# Side-chain requirements for an antibody Fv against a Bacteroidota host-attachment protein

A surface that mixes exposed hydrophobic groups with charged side chains and open loop backbone poses a double problem. A binder must cover the nonpolar atoms closely while supplying partners for the polar groups it removes from water. The site considered here, on the Bacteroidota protein required for attachment to host cells, has this mixed character and spans helix, strand and loop.

Target sequence, which may be one domain of the protein: MKTEKKLGIWMDHSTANLMEFTSDPIDIKPIESAFNHDPKADASGGSENEMHNKEQHNEAGYYKKLGTIIKEYNEVVLFGPTNAKVELFNLLKADHAYAGIKFEIMPSDKMTDNQQHAFVRAHFSRNQL

Starting antibody Fv: VH: QVQLQESGPGLVKPSETLSLTCTVSGFSVGDAYWHWVRQAPGKGLEWLGVIFSDGDTDYNTPFTSRLTISVDTSKNQFSLKLSSVTAADTAVYYCARSDNTALDHWGQGTLVTVSS VL: EIVLTQSPDFQSVTPKEKVTITCRASQSIFNALHWYQQKPDQSPKLLIKHASTLHSGIPSRFSGSGSGTDFTLTINSLEAEDAATYYCQQVLIDYKTFGQGTKLEIK

Folding the sequences together gives this model.
């Protein structure tokens, strides 16, 4: 049985930044993992998942790895400047394994890490009262 | 308080480069996202592109080969260059600021005519 | 890729009446839609953010509603100064797309 867990993901087609929001404390506890399906981009982030061959796998591998992490959460907000967030959402909503997860898709421009953290904090803090 | 003003030549010859500058006052150009939008006479709004605070750009697909947006933080300005212009590029050009994707501040606009 | 279709293209309107303008997206854009007003010979002006949030300084007679593909801008008691062209804009993906505009004129 999952505890109540909330995840913000800022993403484009090359990179996803994962930010876990815990209800106690309210502050953001980021889970940063750089997923890169662009052949030119390098895996320079400190990812602890199995994504070390991500440039040899296509877009489906990138979304599949994100889906594995998303399964552990009750609520997920996807945001970012490209259609990648919509593509991921459509893939996951077609899969019964994700039926119990509340998804929200939010527009955003390109953001700094601090702006991404502030977005996630504001989004889930509005929903907690 | 925040004010944007477009400047540049009002007449550009076909095949040449259209060059405009937006001067920002009351706000640091390095702290926001800056857009160019145009409107051909009697037509609707057409988004051209954006420059982000880190200097990255994103351009509307038809313009990716011709458009350059840049920022000059020392002058608190950002600019547009559109190469190889034709009569179809005749329009009023607006600069604008976005906050959380919404274009909340606009310049007054400047008409650029492409004519020989 | 995302097409915004506004309706109507043009409407002749009477002061004090309720006016409704629609914007339809070719695919779901969730709440990623803004509304702008452009009076003749003026720059566009932001009215509504994220489908329904009234921008600071905009009169309360303006409201927005909708999500997904169908969006509505409402002027509850039209004033003569509201004669303008209104644009919706999607902001979900890389480039921001405007609707073709709806022009309101006073009868």
């Amino acid at each position: 049985m999952k505890t109540e867990k909330k995840l913000g993901i800022w993403m484009d087609h090359s990179t996803a930044n994962l930010m876990e929001f815990t209800s106690d404390p309210i502050d953001i506890k980021p889970i940063e993992s750089a997923f890169n399906h662009d052949p030119k981009a390098d895996a320079s982030g400190g990812s602890e998942n199995e994504m070390h061959n991500k440039e040899q796998h296509n877009e489906a591998g990138y979304y599949k790895k994100l889906g594995t992490i998303i399964k552990e959460y009750n609520e997920v907000v996807l945001f970012g400047p490209t259609n990648a967030k919509v593509e991921l959402f459509n893939l996951l909503k077609a899969d019964h394994a994700y039926a119990g997860i509340k998804f929200e898709i939010m527009p955003s421009d390109k953001m700094t890490d601090n702006q991404q953290h502030a977005f996630v904090r504001a989004h889930f803090s509005r929903n907690q009262l | 308080q925040v004010q944007l003003q477009e400047s540049g030549p009002g007449l550009v010859k076909p095949s040449e480069t259209l060059s405009l500058t937006c001067t920002v006052s009351g706000f640091s150009v390095g702290d926001a996202y800056w857009h160019w939008v145009r409107q051909a006479p009697g037509k609707g709004l057409e988004w051209l592109g954006v420059i982000f605070s880190d200097g990255d750009t994103d351009y509307n697909t038809p313009f990716t080969s011709r458009l350059t947006i840049s920022v000059d933080t020392s002058k608190n300005q950002f600019s547009l260059k559109l190469s190889s212009v034709t009569a179809a590029d005749t329009a009023v050009y607006y600069c604008a600021r976005s906050d959380n994707t919404a274009l909340d501040h606009w310049g007054q606009g400047t008409l650029v005519t492409v004519s020989s | 890729e995302i097409v915004l279709t506004q309706s109507p293209d043009f409407q002749s309107v009477t002061p004090k009446e309720k006016v409704t303008i629609t914007c339809r997206a070719s695919q779901s854009i969730f709440n990623a839609l803004h509304w702008y007003q452009q009076k003749p010979d003026q720059s566009p002006k932001l009215l509504i953010k994220h489908a329904s949030t009234l921008h600071s300084g905009i009169p309360s007679r303006f409201s927005g509603s909708g999500s997904g593909t169908d969006f509505t801008l409402t002027i509850n008691s039209l004033e003569a100064e509201d004669a303008a062209t209104y644009y919706c804009q999607q902001v979900l993906i890389d480039y921001k797309t405007f609707g073709q505009g709806t022009k309101l004129e006073i009868k």

All structures and effects described here are computed, and none has been confirmed by experiment. Binder residues are marked HC for the heavy chain or LC for the light chain, and numbering runs sequentially along each chain shown. Each mutant carries one swap and is compared with the current lead, the best design up to that point.

## 1. LC A32W

The LC A32W swap is predicted to be strongly deleterious. In the starting design, this CDR-L1 alanine rests its methyl group against the ring of target P107. With tryptophan, the Fv can no longer be placed on the target with confidence. A likely explanation is that the two surfaces approach too closely here to admit an indole ring.

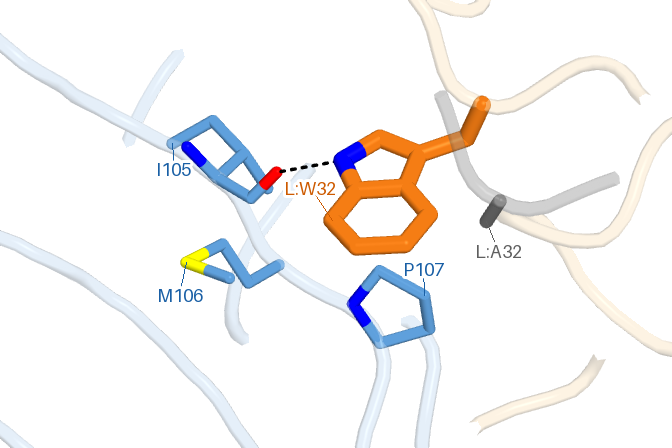
LC A32W is shown with the old side chain in gray, the new one in orange, and target I105, M106 and P107 in blue. In every panel, a dashed line is a polar contact in that particular model; only those that persist from model to model count as bonds in the text.

## 2. LC F30I

The LC F30I mutant ranks far lower than the starting design. The CDR-L1 phenylalanine lies against target F89 and I105, bridging hydrophobic residues from a helix and a strand. The isoleucine mutant has no reliable binding geometry. Hydrophobicity alone seems insufficient, perhaps because a shorter, branched side chain cannot cover the same area as a flat ring.

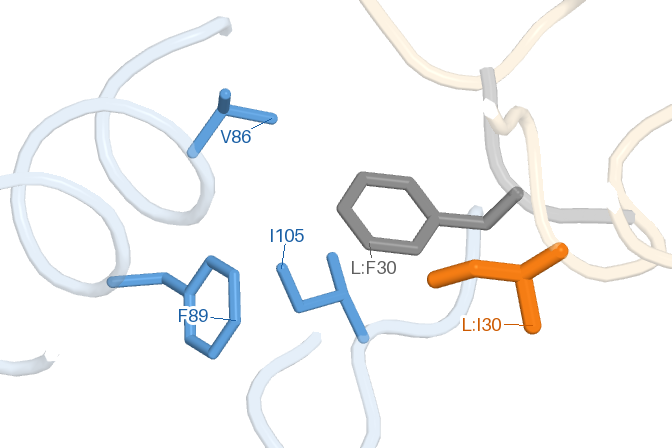
LC F30I is shown beside target V86, F89 and I105.

## 3. HC Y33E

HC Y33E is expected to hurt, and the starting design remains the current lead. The tyrosine, in CDR-H1, leans on target D109 and forms hydrogen bonds to target Q115 and the backbone of target K110. Glutamate leaves the arrangement of the complex uncertain. It would bring a negative charge close to target D109, so repulsion is a plausible cause.

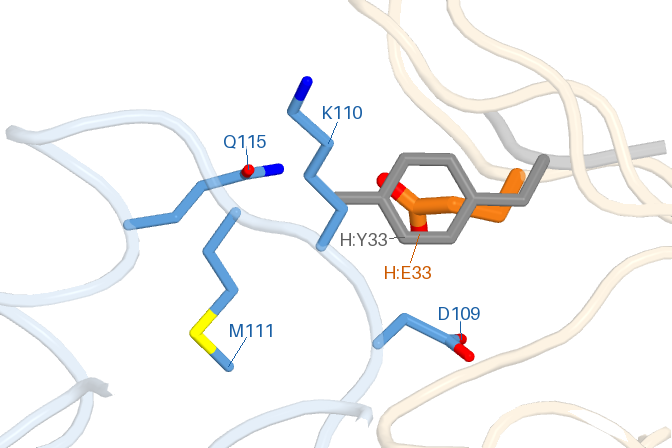
HC Y33E is shown with target D109, K110, M111 and Q115.

## 4. HC N100S

The calculation strongly disfavors HC N100S. The CDR-H3 asparagine only grazes target P107, yet the serine mutant yields no dependable model of the complex. So slight a contact does not explain so large a loss. The asparagine amide may help to shape the loop, although this is conjecture.

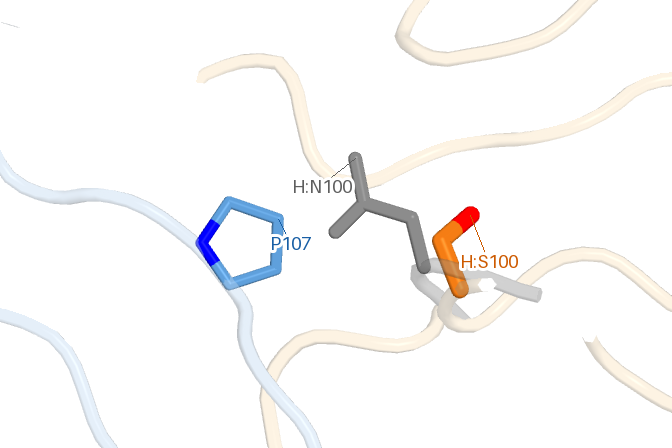
HC N100S is laid onto the earlier design's pose, next to target P107.

## 5. HC D58H

HC D58H is predicted to be beneficial, and this mutant becomes the current lead. Neither aspartate nor histidine holds a persistent contact with the target from this CDR-H2 position. Elsewhere, HC S98 gains a hydrogen bond to target D109. The benefit therefore appears indirect: removing a negative charge from an acidic loop may improve the local electrostatics or let neighboring loops settle differently.

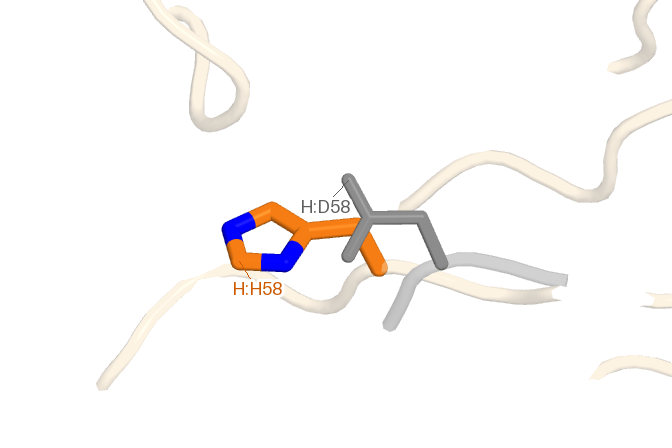
HC D58H is shown with no target residue close enough to be drawn.

## 6. HC S98R

The HC S98R swap is expected to hurt badly and is not kept. In the current lead, this CDR-H3 serine is hydrogen-bonded to target D109, whereas the arginine mutant has no well-defined position on the target. Arginine could in principle form a salt bridge with the aspartate, but it probably lacks room in a space that suits a small hydroxyl group.

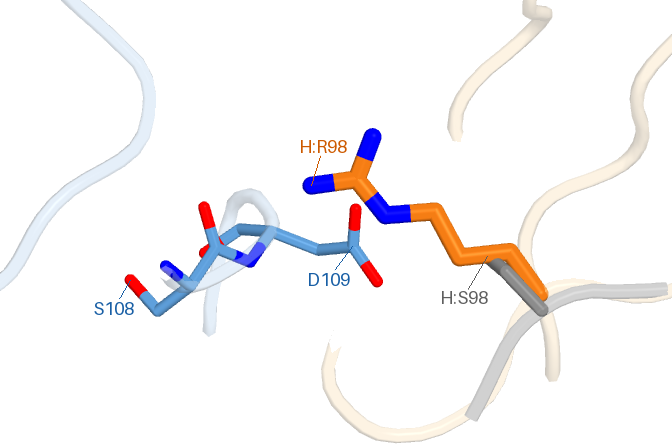
HC S98R is overlaid on the earlier design's pose, with target S108 and D109.

## 7. LC A32L

LC A32L ranks far below the current lead. The alanine's contact with target P107 gives way to a complex too uncertain to interpret. Leucine is much smaller than tryptophan and is chemically compatible with proline, so the two results together suggest a tight limit on side-chain volume.

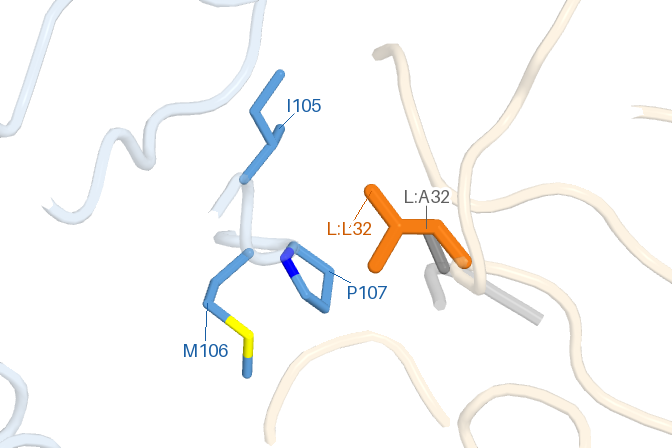
LC A32L is shown near target I105, M106 and P107.

## 8. LC D94E

LC D94E is favored by the calculation and joins HC D58H in the current lead. The CDR-L3 aspartate engages target P81 through a hydrogen bond between the two backbones. Glutamate keeps that bond, settles against target T82 and adds a hydrogen bond to the backbone of target N83.

Since the charge is unchanged, the extra methylene probably supplies the reach that the carboxylate needs. The gain comes despite the loss of two contacts elsewhere, those of HC S98 with target D109 and LC F30 with target V86.

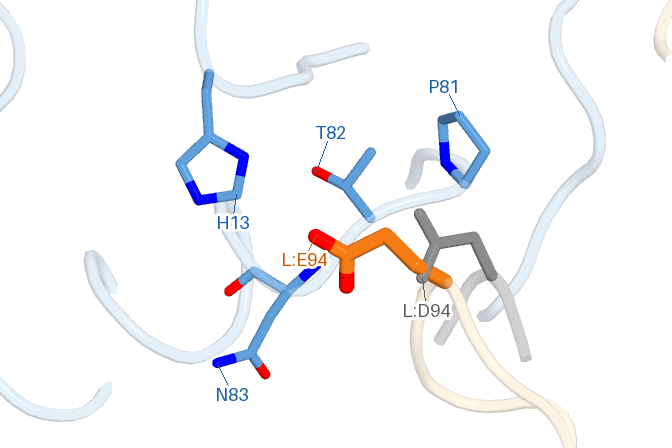
LC D94E is shown with target H13, P81, T82 and N83.

## 9. LC F30M

A strongly deleterious effect is predicted for LC F30M. Phenylalanine contacts both target F89 and I105, while methionine retains only the contact with the isoleucine. Together with the LC F30I result, this suggests that the patch calls for a rigid aromatic ring able to meet both target residues at once.

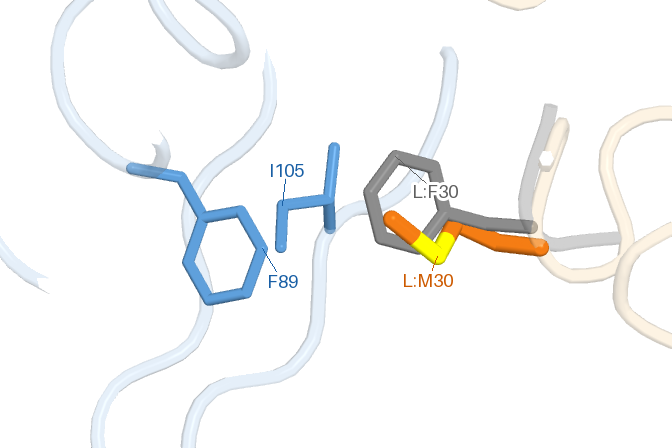
LC F30M is shown beside target F89 and I105.

## 10. HC T101G

The HC T101G mutant ranks lower than the current lead. The CDR-H3 threonine fits against target P107 and S108, and its backbone forms a hydrogen bond to target D109. Glycine preserves the hydrogen bond but gives up both packing contacts. The penalty probably reflects this lost surface, possibly with an added cost from a more flexible loop.

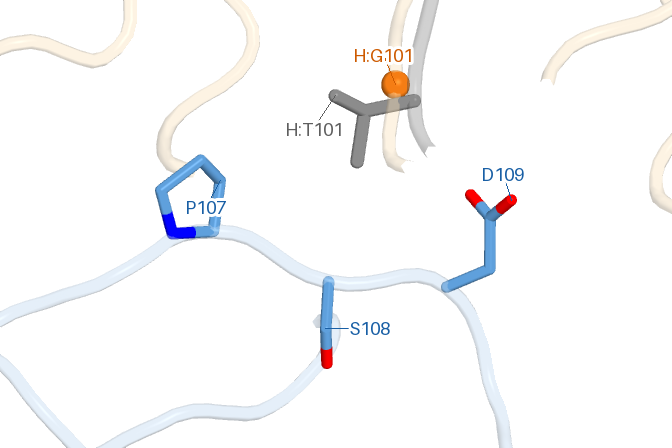
HC T101G is shown with target P107, S108 and D109.

## 11. HC N100R

HC N100R is disfavored by the calculation. In the current lead, the asparagine's backbone is hydrogen-bonded to target D109. Arginine loses that bond and makes only glancing contact with target D109 and F119. Both a smaller and a larger replacement rank lower, which is consistent with asparagine supporting a particular CDR-H3 conformation.

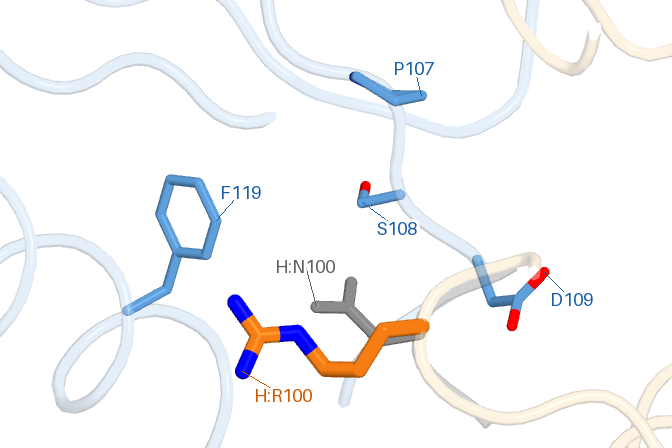
HC N100R is shown among target P107, S108, D109 and F119.

## 12. LC E94F

The LC E94F swap is expected to hurt, so glutamate stays. Phenylalanine maintains the backbone bond to target P81 and lies against target P81 and T82, while LC F30 regains contact with target V86. The ring cannot, however, reproduce glutamate's hydrogen bond to the backbone of target N83. The added nonpolar contact apparently does not make up for it.

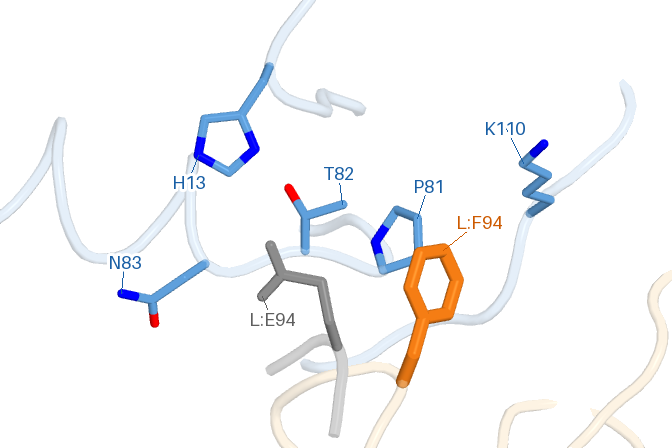
LC E94F is shown with target H13, P81, T82, N83 and K110.

## 13. HC Y33S

HC Y33S ranks higher and is carried forward with HC D58H and LC D94E. Tyrosine covers target D109 and K110 and bonds to the lysine's backbone, whereas serine merely brushes target D109. Other residues gain contacts: HC F52 meets target D109, HC H58 reaches target P81, and HC S98 recovers its hydrogen bond to target D109.

Removing the bulky ring may let the surrounding heavy-chain loops sit closer to the target. Serine would allow this without the negative charge introduced by HC Y33E. A residue with good contacts of its own may thus still obstruct its neighbors.

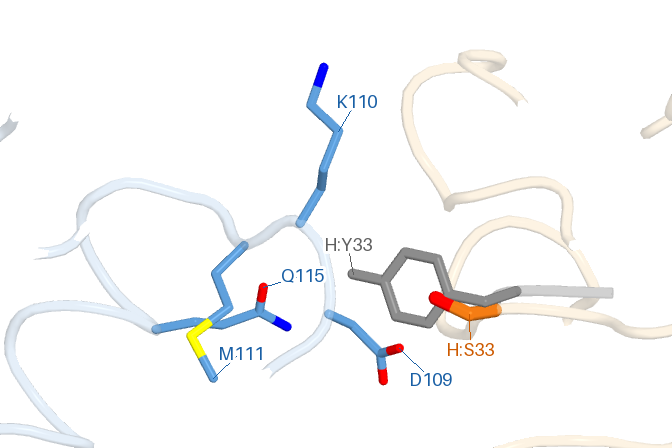
HC Y33S is shown near target D109, K110, M111 and Q115.

## 14. LC E94H

LC E94H is predicted to be deleterious. Histidine keeps the backbone bond to target P81 but loses glutamate's contacts with target T82 and N83, and HC H58 parts from target P81. New contacts of LC F30 with target V86 and LC I93 with target T82 do not compensate. Of the four residues examined here, only glutamate bonds to the backbone of target N83, which may explain its advantage.

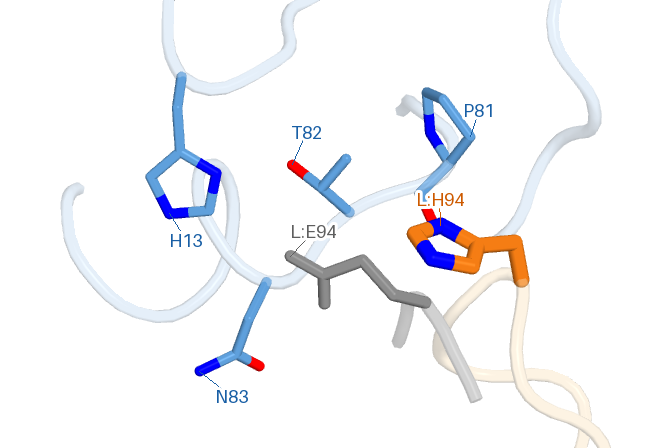
LC E94H is shown beside target H13, P81, T82 and N83.

## 15. LC I93Q

The predicted effect of LC I93Q is neutral, and the current lead is unchanged. The CDR-L3 isoleucine rests against target N83, and glutamine keeps this contact while adding a hydrogen bond to the same residue. LC F30 also picks up target V86, but LC E94 loses its backbone bond to target P81. The gains and the loss seem to cancel.

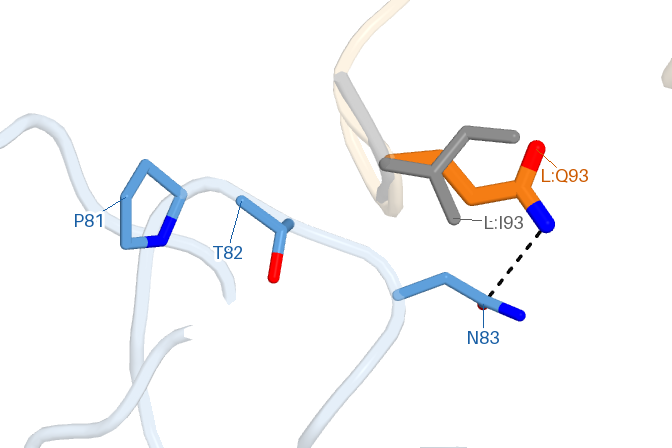
LC I93Q is shown with target P81, T82 and N83.

## 16. HC S33G

HC S33G ranks about level with the current lead, and serine is retained. Its faint contact with target D109 disappears with glycine. Meanwhile, the backbone of HC N100 gains a hydrogen bond to target D109, and HC H58 loses touch with target P81. The result suggests that serine's value lies more in its small size than in its hydroxyl group.

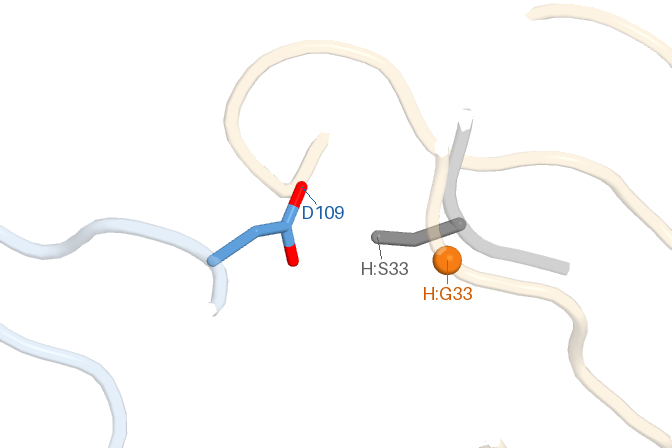
HC S33G is shown next to target D109.

## The resulting design

The best design overall carries HC Y33S, HC D58H and LC D94E. It ranks far higher than the starting design, and its interface is predicted with confidence.

Final sequence: VH: QVQLQESGPGLVKPSETLSLTCTVSGFSVGDASWHWVRQAPGKGLEWLGVIFSDGDTHYNTPFTSRLTISVDTSKNQFSLKLSSVTAADTAVYYCARSDNTALDHWGQGTLVTVSS VL: EIVLTQSPDFQSVTPKEKVTITCRASQSIFNALHWYQQKPDQSPKLLIKHASTLHSGIPSRFSGSGSGTDFTLTINSLEAEDAATYYCQQVLIEYKTFGQGTKLEIK

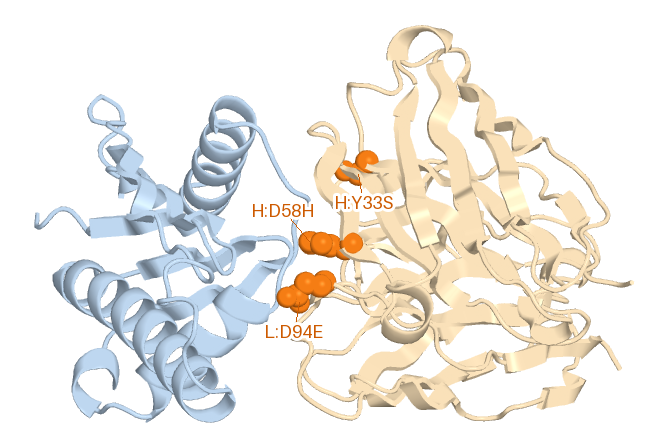
The whole final complex is shown with the target in pale blue, the binder in pale orange and the side chains that differ from the start as orange spheres.

## What the target asks of a binder

On the hydrophobic part of the site, the predictions favor a close match of shape. Phenylalanine at LC 30 spans target F89 and I105, while LC A32, LC V91 and HC T101 gather around target P107. Along the neighboring stretch of the target, they favor glutamate at LC 94, which pairs with the backbones of target P81 and N83. LC 93 accepts either isoleucine or glutamine, and LC L92, which is not varied, contacts target K85 and V86.

Around target D109, the calculation prefers compact, uncharged residues: serine at HC 98, asparagine at HC 100, and serine or glycine at HC 33. Histidine is favored over aspartate at HC 58. In the final model, target K110 lies against HC F52 and forms salt bridges with HC D54 and HC D56, although no swap tests their contribution.

The predictions argue against extra bulk at LC 32, nonaromatic replacements at LC 30, rings at LC 94 and removal of the side chain at HC 101. They also disfavor each added charge examined near target D109, whether glutamate at HC 33 or the seemingly complementary arginine at HC 98 or HC 100.